Researcher: The target is an SH3 domain-containing protein from Paracoccus, possibly just one domain of it: MWKMVVAVGIACGTGLPMSAQQLDVPVVEHEGDGQAASCGLSEVRGLKAGGDGFLAIRSGPGTTYRKIGELHNGDRVNQFSAQGDWVGIATSDGIIDQPGVCANDGPARKLTGTGLGWVHSDWLLWIAP

The starting design is a 63-residue minibinder: DELEKKEEKRGYRIIRKFLTKKQIEKQAEKNGYSKMTKKEAFELAKKNPAASDLVRAYFKLNQ

Computed backbone of the complex, before any changes:
């Protein structure tokens, strides 16, 4: 009885997506009218084979911010506003707390959830729109 | 012709919410649009409408 409830409830819902919300600089989704997309789609490209083969996801827009994750060639992200050469992104497996992400119908807003962070734009190829 | 100019202005406004002018130039180069004529790039954009705003923004920026 109790053994089955514990295994199902813990593994599925509460332990995985909620712990990665602490950015030093929030990712901001720009204001929208519910018509035009409020995010872009980009793909990681150009990482050298001789390096570690990853693009750092950082807690803010610069190399002095904490590394909080990694991306690899071919990974796709939703792209938000830029600060300098850095862009705010959401990973494809991220779970964003705000409703209607990429279809904002209201003022610009700070995003929270998992899979959010900052990457250097030199390793992103813009796909859409 | 008038419709295309209107679409270019809209594409530019949309893209500038995400990309700086410098980044538009770099993205056009990475995507190969900087090596195309305007006609070639817009024909490609008609076939891939999901990617069309970057193309419109690039050629609006560079005439």
């Amino acid at each position: 009885m109790w053994k089955m409830v514990v295994a199902v409830g813990i593994a599925c819902g509460t332990g995985l997506p909620m712990s990665a919300q602490q950015l030093d600089v929030p990712v901001v989704e720009h204001e929208g009218d519910g018509q035009a997309a409020s995010c872009g789609l980009s793909e990681v490209r150009g990482l050298k084979a001789g390096g570690d083969g990853f693009l750092a996801i950082r807690s803010g827009p610069g190399t002095t911010y904490r590394k909080i994750g990694e991306l690899h060639n071919g990974d796709r992200v939703n792209q938000f506003s830029a600060q300098g050469d850095w862009v705010g992104i959401a990973t494809s497996d991220g779970i964003i707390d705000q409703p209607g992400v990429c279809a904002n119908d209201g003022p610009a807003r700070k995003l929270t959830g998992t899979g959010l962070g900052w990457v250097h734009s030199d390793w992103l190829l813009w796909i859409a729109p | 012709d008038e419709l295309e100019k209107k679409e270019e202005k809209r594409g530019y406004r949309i893209i500038r919410k995400f990309l700086t002018k410098k980044q538009i130039e770099k993205q056009a180069e990475k995507n190969g649009y900087s090596k195309m004529t305007k006609k070639e790039a817009f024909e490609l954009a008609k076939k891939n409408p999901a990617a069309s705003d970057l193309v419109r923004a690039y050629f609006k920026l560079n005439q």

Where do they meet?

Modeller: The site centres on the target's strand from L124 to A128, with neighbouring strands and loops. The binder's first helix and the loop after it lie against the target's W126, its second helix supplies hydrogen bonds and salt bridges, and its fourth reaches the target's terminal P129. All structures and binding changes here are computed predictions, not experimental observations. Each trial is compared with the parent, the best design up to that point.

Researcher: What does Q to N at position 27 do?

Modeller: It comes out far behind in the prediction. Q27, in the binder's second helix, hydrogen-bonds to the target backbone at L124 and W126 and rests against L125 and W126. The variant cannot be placed reliably. Asparagine keeps the amide but is one carbon shorter, so it may not reach the strand.

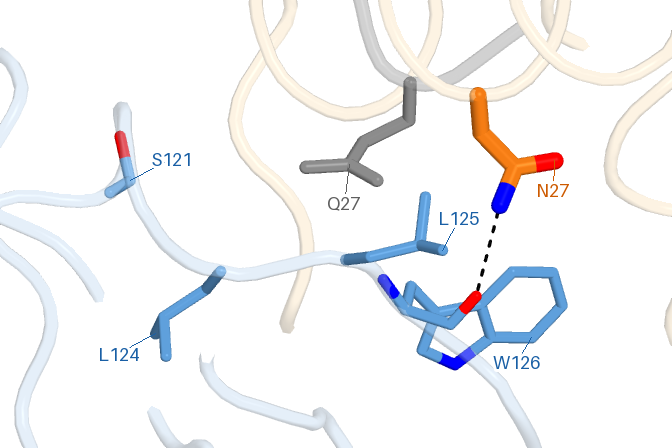
Q to N at position 27, with the old side chain gray, the new one orange and the target's S121, L124, L125 and W126 blue. Here and below, any dashes link polar atoms that lie close in one sampled model; some don't hold up in repeat predictions, and the text doesn't count them.

Researcher: The next trial combines K to F at position 30, D to E at position 53 and L to M at position 54.

Modeller: Together they are predicted to be very harmful, leaving no dependable binding arrangement. The binder's K30 hydrogen-bonds to the target backbone at S121, D122 and L124, which a phenylalanine side chain cannot do. Its D53 and L54, in the fourth helix, both contact the target's P129, so the blame cannot be assigned to one substitution.

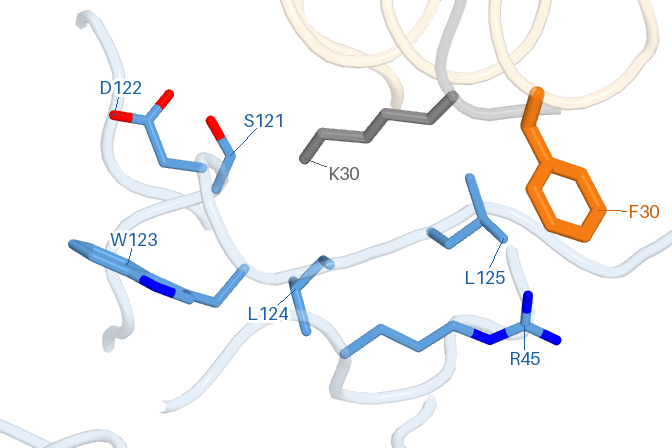
K to F at position 30, near the target's S121, D122, L124 and L125.

Researcher: And K to H at position 30, alone?

Modeller: That is expected to be a much weaker binder, with an uncertain placement. Lysine's long, flexible chain can bring its ammonium group to several backbone carbonyls at once. Histidine is shorter, stiffer and mostly uncharged, so it probably cannot serve that cluster on the target.

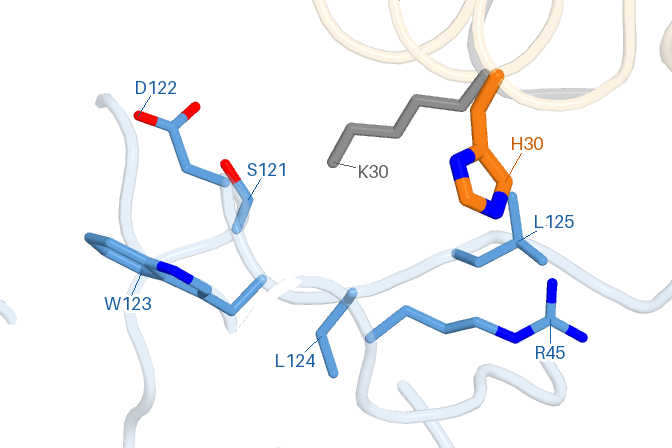
K to H at position 30, laid onto the parent's pose beside the target's S121, D122 and L124.

Researcher: What about F to H at position 18?

Modeller: The modelled interface deteriorates sharply, and no trustworthy complex emerges. F18, in the binder's first helix, nestles among the target's H30, S38, C39, F80 and W126. A smaller, more polar ring presumably fills this largely nonpolar pocket poorly.

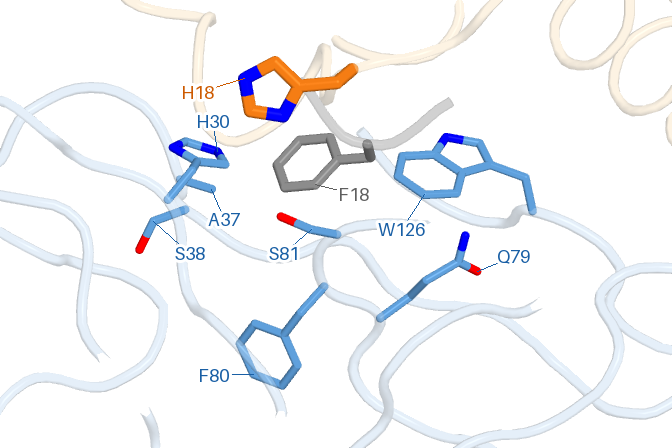
F to H at position 18, laid onto the parent's pose near the target's H30, S38, F80 and W126.

Researcher: How does L to F at position 19 fare?

Modeller: It falls far behind in the prediction. L19, in the loop between the binder's first two helices, leans on the target's W126. The variant's position is unresolved, so I can only suggest that a rigid ring is too bulky here.

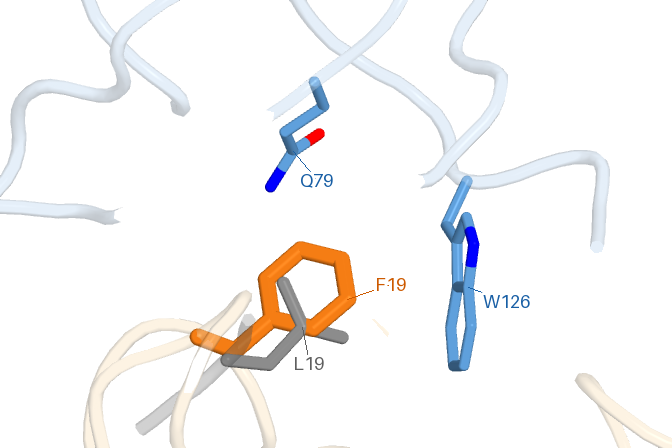
L to F at position 19, with the target's Q79 and W126.

Researcher: Take Q to W at position 27.

Modeller: This is predicted to be very harmful, with no reliable docking. An indole cannot reproduce the way glutamine's amide both donates and accepts hydrogen bonds along the target strand. With asparagine also faring badly, both length and chemistry seem to matter.

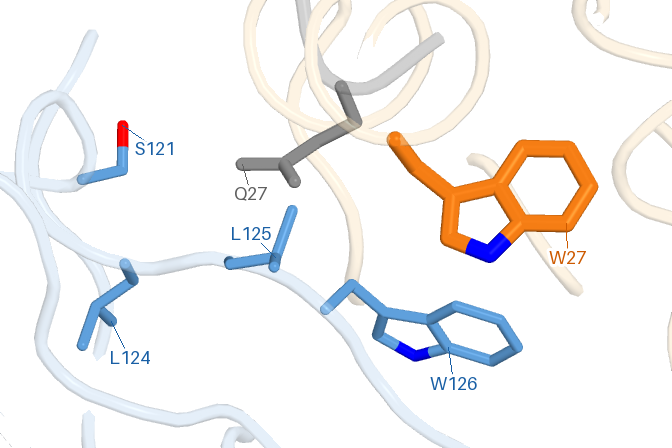
Q to W at position 27, beside the target's L124, L125 and W126.

Researcher: What happens with F to W at position 18?

Modeller: A much weaker binder is expected. Tryptophan keeps phenylalanine's neighbours, also touches the target's A37 and P129, and hydrogen-bonds to its H30 and the backbone of S38. Those added contacts do not explain the loss, though the larger ring might strain the fit.

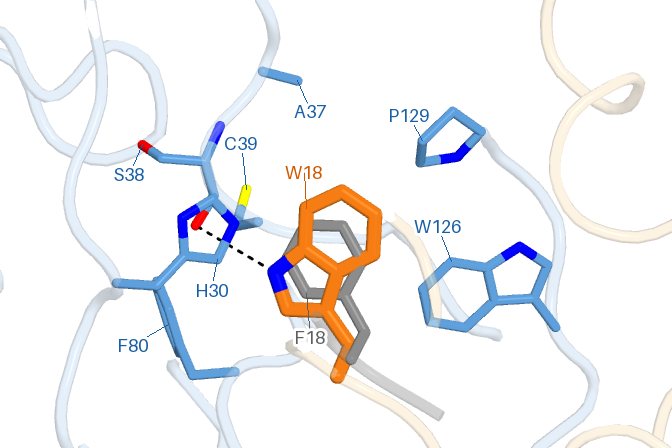
F to W at position 18, among the target's H30, A37, S38, C39, F80, W126 and P129.

Researcher: And I to L at position 15?

Modeller: It is predicted to be harmless, with no real gain, so the parent stays. Both residues sit against the target's W126 from the binder's first helix, offering similar nonpolar bulk.

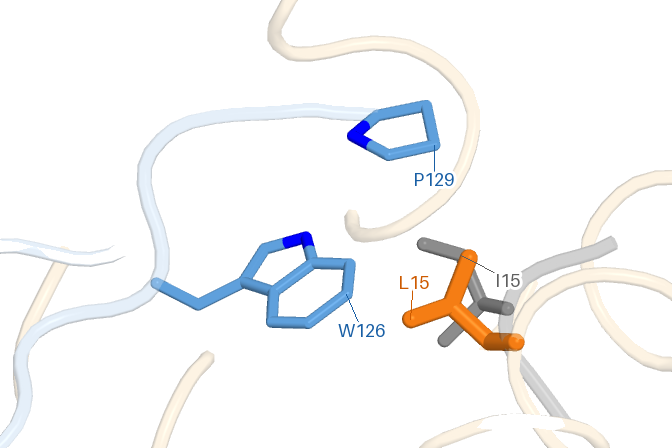
I to L at position 15, with the target's W126 and P129.

Researcher: Consider F to Q at position 18, K to E at position 22 and A to G at position 51.

Modeller: The set comes out far behind in the prediction and has no credible placement. The binder gives up its pocket-filling ring, and its K22, which forms a salt bridge with the target's D85, reverses charge. Its A51 only grazes the target's I127 and P129, but glycine could loosen the fourth helix. Any of these may contribute.

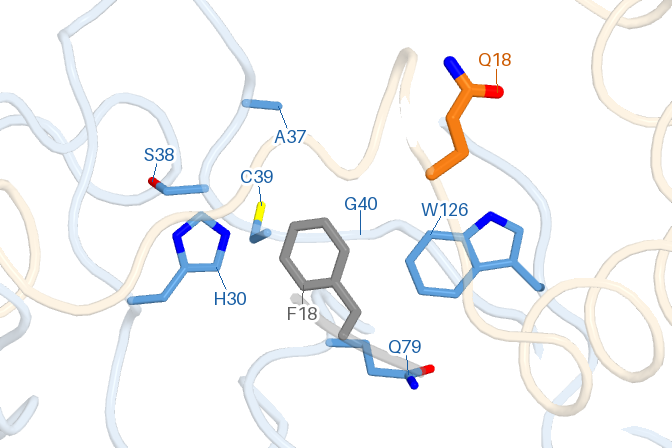
F to Q at position 18, laid onto the parent's pose near the target's H30, S38, C39 and W126.

Researcher: What about L to I at position 19, Q to S at position 23 and N to V at position 31?

Modeller: The modelled interface deteriorates badly, leaving the arrangement in doubt. The binder's Q23 hydrogen-bonds to the target's S121 and G84 backbone, and its N31 to the W126 backbone. Serine is shorter, valine has no polar group, and isoleucine reshapes the surface facing W126. Their effects cannot be separated.

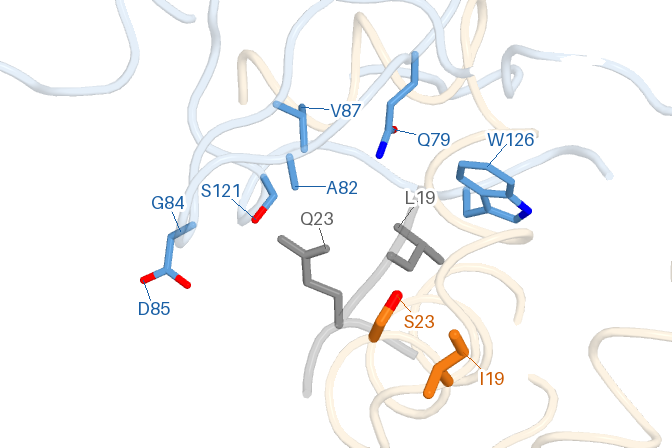
Q to S at position 23 and L to I at position 19, laid onto the parent's pose near the target's G84, S121 and W126.

Researcher: Now Q to I at position 27, K to Y at position 30 and D to I at position 53.

Modeller: This variant is expected to bind far more weakly, and it cannot be positioned with confidence. Replacing the binder's Q27 and K30 plausibly removes its grip on the target backbone, as the single substitutions suggest. The part played by position 53, beside the target's P129, is unknown.

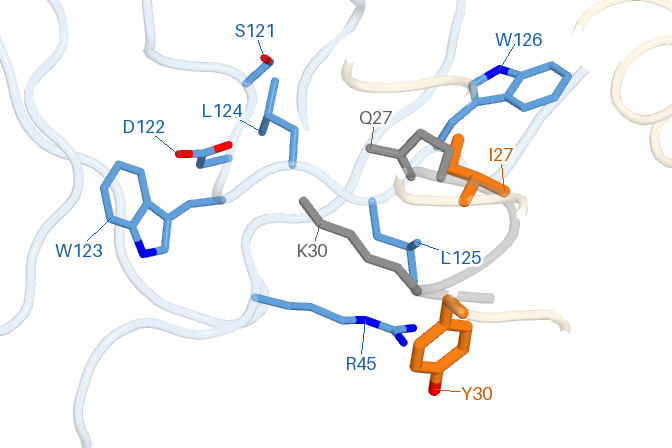
K to Y at position 30 and Q to I at position 27, with the target's S121, D122, L124, L125 and W126.

Researcher: How does I to M at position 15 compare?

Modeller: It comes out ahead in the prediction and becomes the parent. Methionine still lies against the target's W126, and its flexible, sulfur-bearing chain may fit the indole better. Elsewhere, the binder's F18 gains a backbone-to-backbone hydrogen bond with the target's A82, while the binder's D53 contact and L54 hydrogen bond with P129 fade.

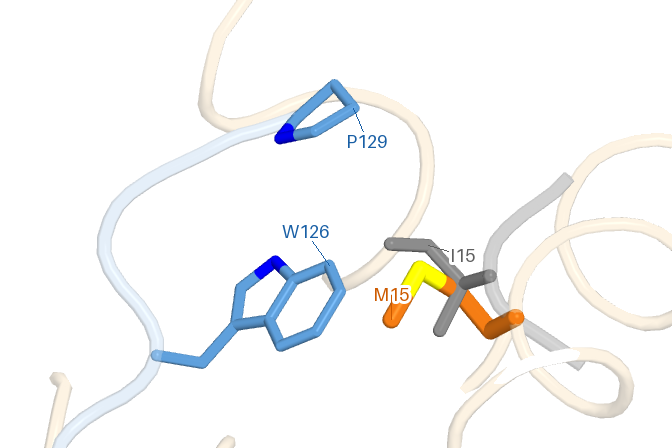
I to M at position 15, beside the target's W126 and P129.

Researcher: And V to I at position 55?

Modeller: It is predicted to be helpful and is carried forward along with M15. Neither residue, in the binder's fourth helix, touches the target consistently, so contacts offer no explanation. The extra carbon might improve packing within the binder.

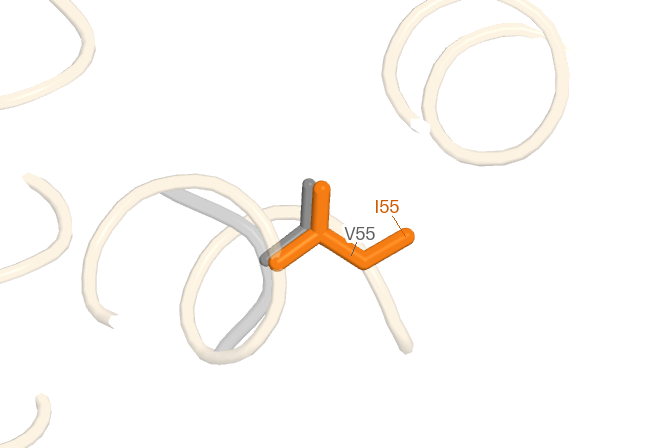
V to I at position 55, with no target residue close enough to draw.

Researcher: What does L to M at position 19 do?

Modeller: The prediction is about level, and the parent keeps leucine. Methionine preserves the contact with the target's W126, perhaps adapting where phenylalanine cannot. The backbone bond from the binder's F18 to the target's A82 disappears without an evident net cost.

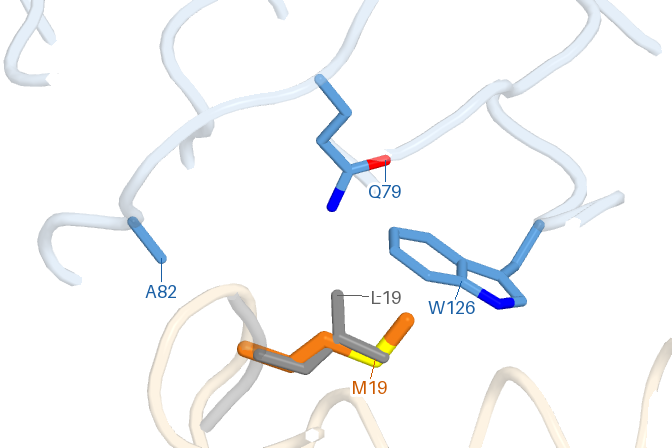
L to M at position 19, with the target's Q79, A82 and W126.

Researcher: What about E to L at position 7?

Modeller: The modelled interface deteriorates greatly. This position in the binder's first helix has no lasting target contact with either residue, yet the binder shifts and its F18 loses the bond to the target's A82. The effect seems indirect, and its cause is unclear.

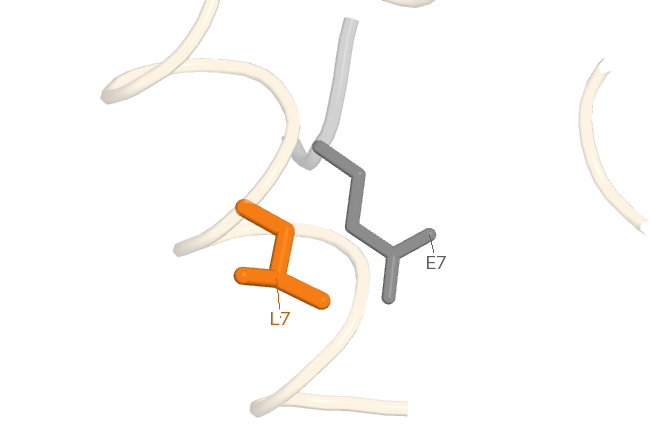
E to L at position 7, with no target residue near enough to show.

Researcher: And M to Y at position 15?

Modeller: That is expected to be a much weaker binder. Tyrosine loses methionine's steady contact with the target's W126, and the backbone bond to the target's A82 goes too. Since isoleucine, leucine and methionine all hold against W126, the space probably suits a nonpolar chain better than a large ring.

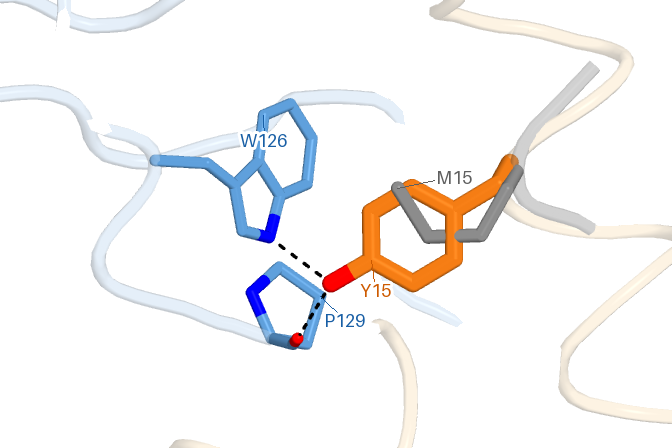
M to Y at position 15, near the target's W126 and P129.

Researcher: This trial has Q to I at position 23, F to Y at position 42 and D to P at position 53.

Modeller: The modelled interface improves, and all three enter the parent. The binder's I23 gives up glutamine's hydrogen bonds to the target's G84 and S121, instead resting against D85 and S121. Its P53 sits against the target's P129, which aspartate only brushes. Its Y42, in the third helix, stays off the interface, like phenylalanine. Closer packing may explain the gain, but no single substitution can be credited.

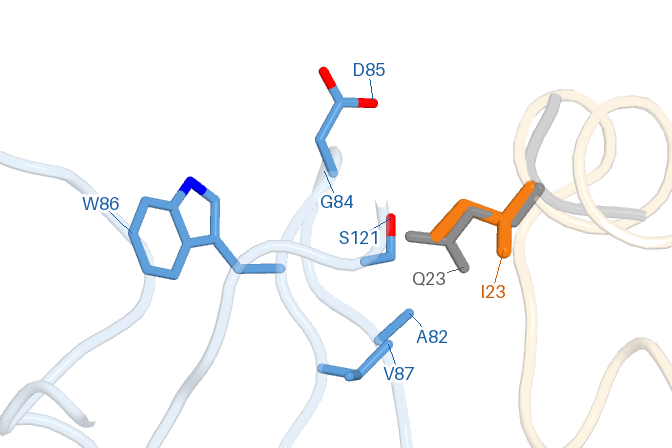
Q to I at position 23, with the target's G84, D85 and S121.

Researcher: How about K to N at position 17?

Modeller: It is predicted to be neutral, so lysine stays. Asparagine, in the binder's first helix, still touches the target's H30 but loses the salt bridge to its E31, while the binder's F18 regains contact with the target's F80. Either the bridge is worth little or the changes offset each other.

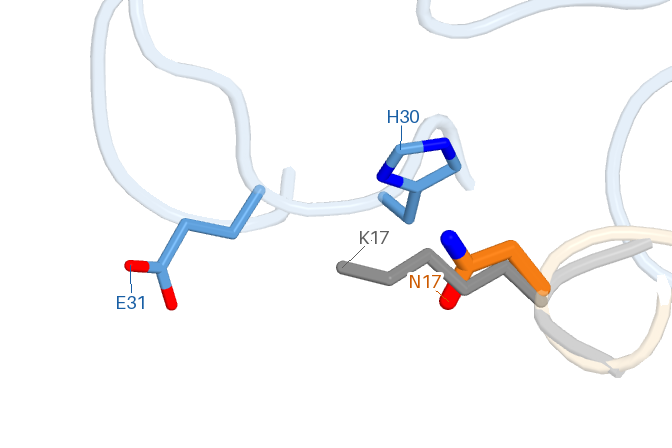
K to N at position 17, beside the target's H30 and E31.

Researcher: And P to M at position 53?

Modeller: It comes out far behind in the prediction. Both residues touch the target's P129, so the contacts do not account for this. Proline's rigidity may help shape the beginning of the binder's fourth helix.

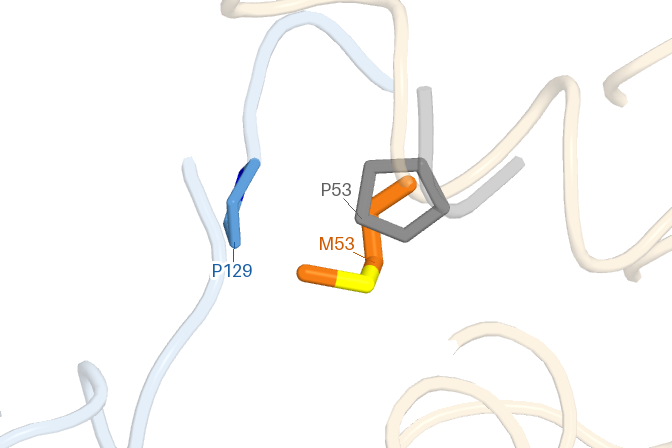
P to M at position 53, with the target's P129.

Researcher: Which design is best overall?

Modeller: The one carrying M15, I23, Y42, P53 and I55. It is expected to be a much stronger binder than the start, and its interface is modelled with confidence. Its sequence is: DELEKKEEKRGYRIMRKFLTKKIIEKQAEKNGYSKMTKKEAYELAKKNPAASPLIRAYFKLNQ

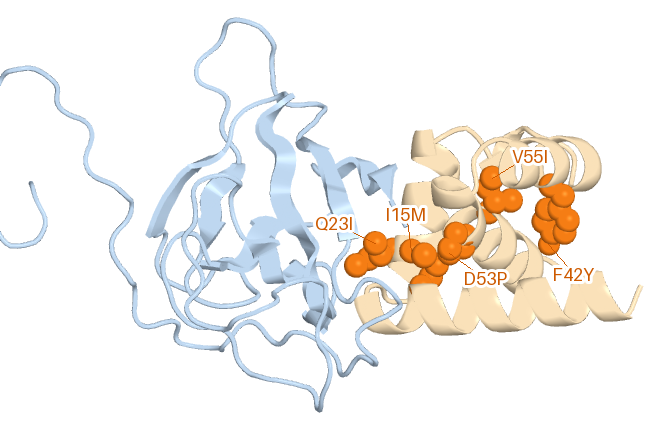
The final complex, with the target pale blue, the binder pale orange and the side chains that differ from the start as orange spheres.

Researcher: What does this target want from a binder?

Modeller: The predictions favor a nonpolar cover for the target's W126, made by the binder's M15, F18, L19 and L54. Position 18 does best with phenylalanine, position 15 with methionine, and position 19 with leucine or methionine. They also favor precise hydrogen bonding to the target backbone between S121 and W126, from the binder's Q27 and K30. Its N31 joins that network, and its K22 and K26 pair with the target's D85 and D122, though none of those three is tested alone.

At the edges, the binder's I23 and P53 are favored as part of a combination, I55 helps without steady target contact, and the K17 salt bridge looks dispensable. The predictions argue against large rings at positions 15 and 19, a larger or more polar ring at 18, replacing Q27, K30 or P53, and assuming that a residue off the interface, such as E7, is free to change.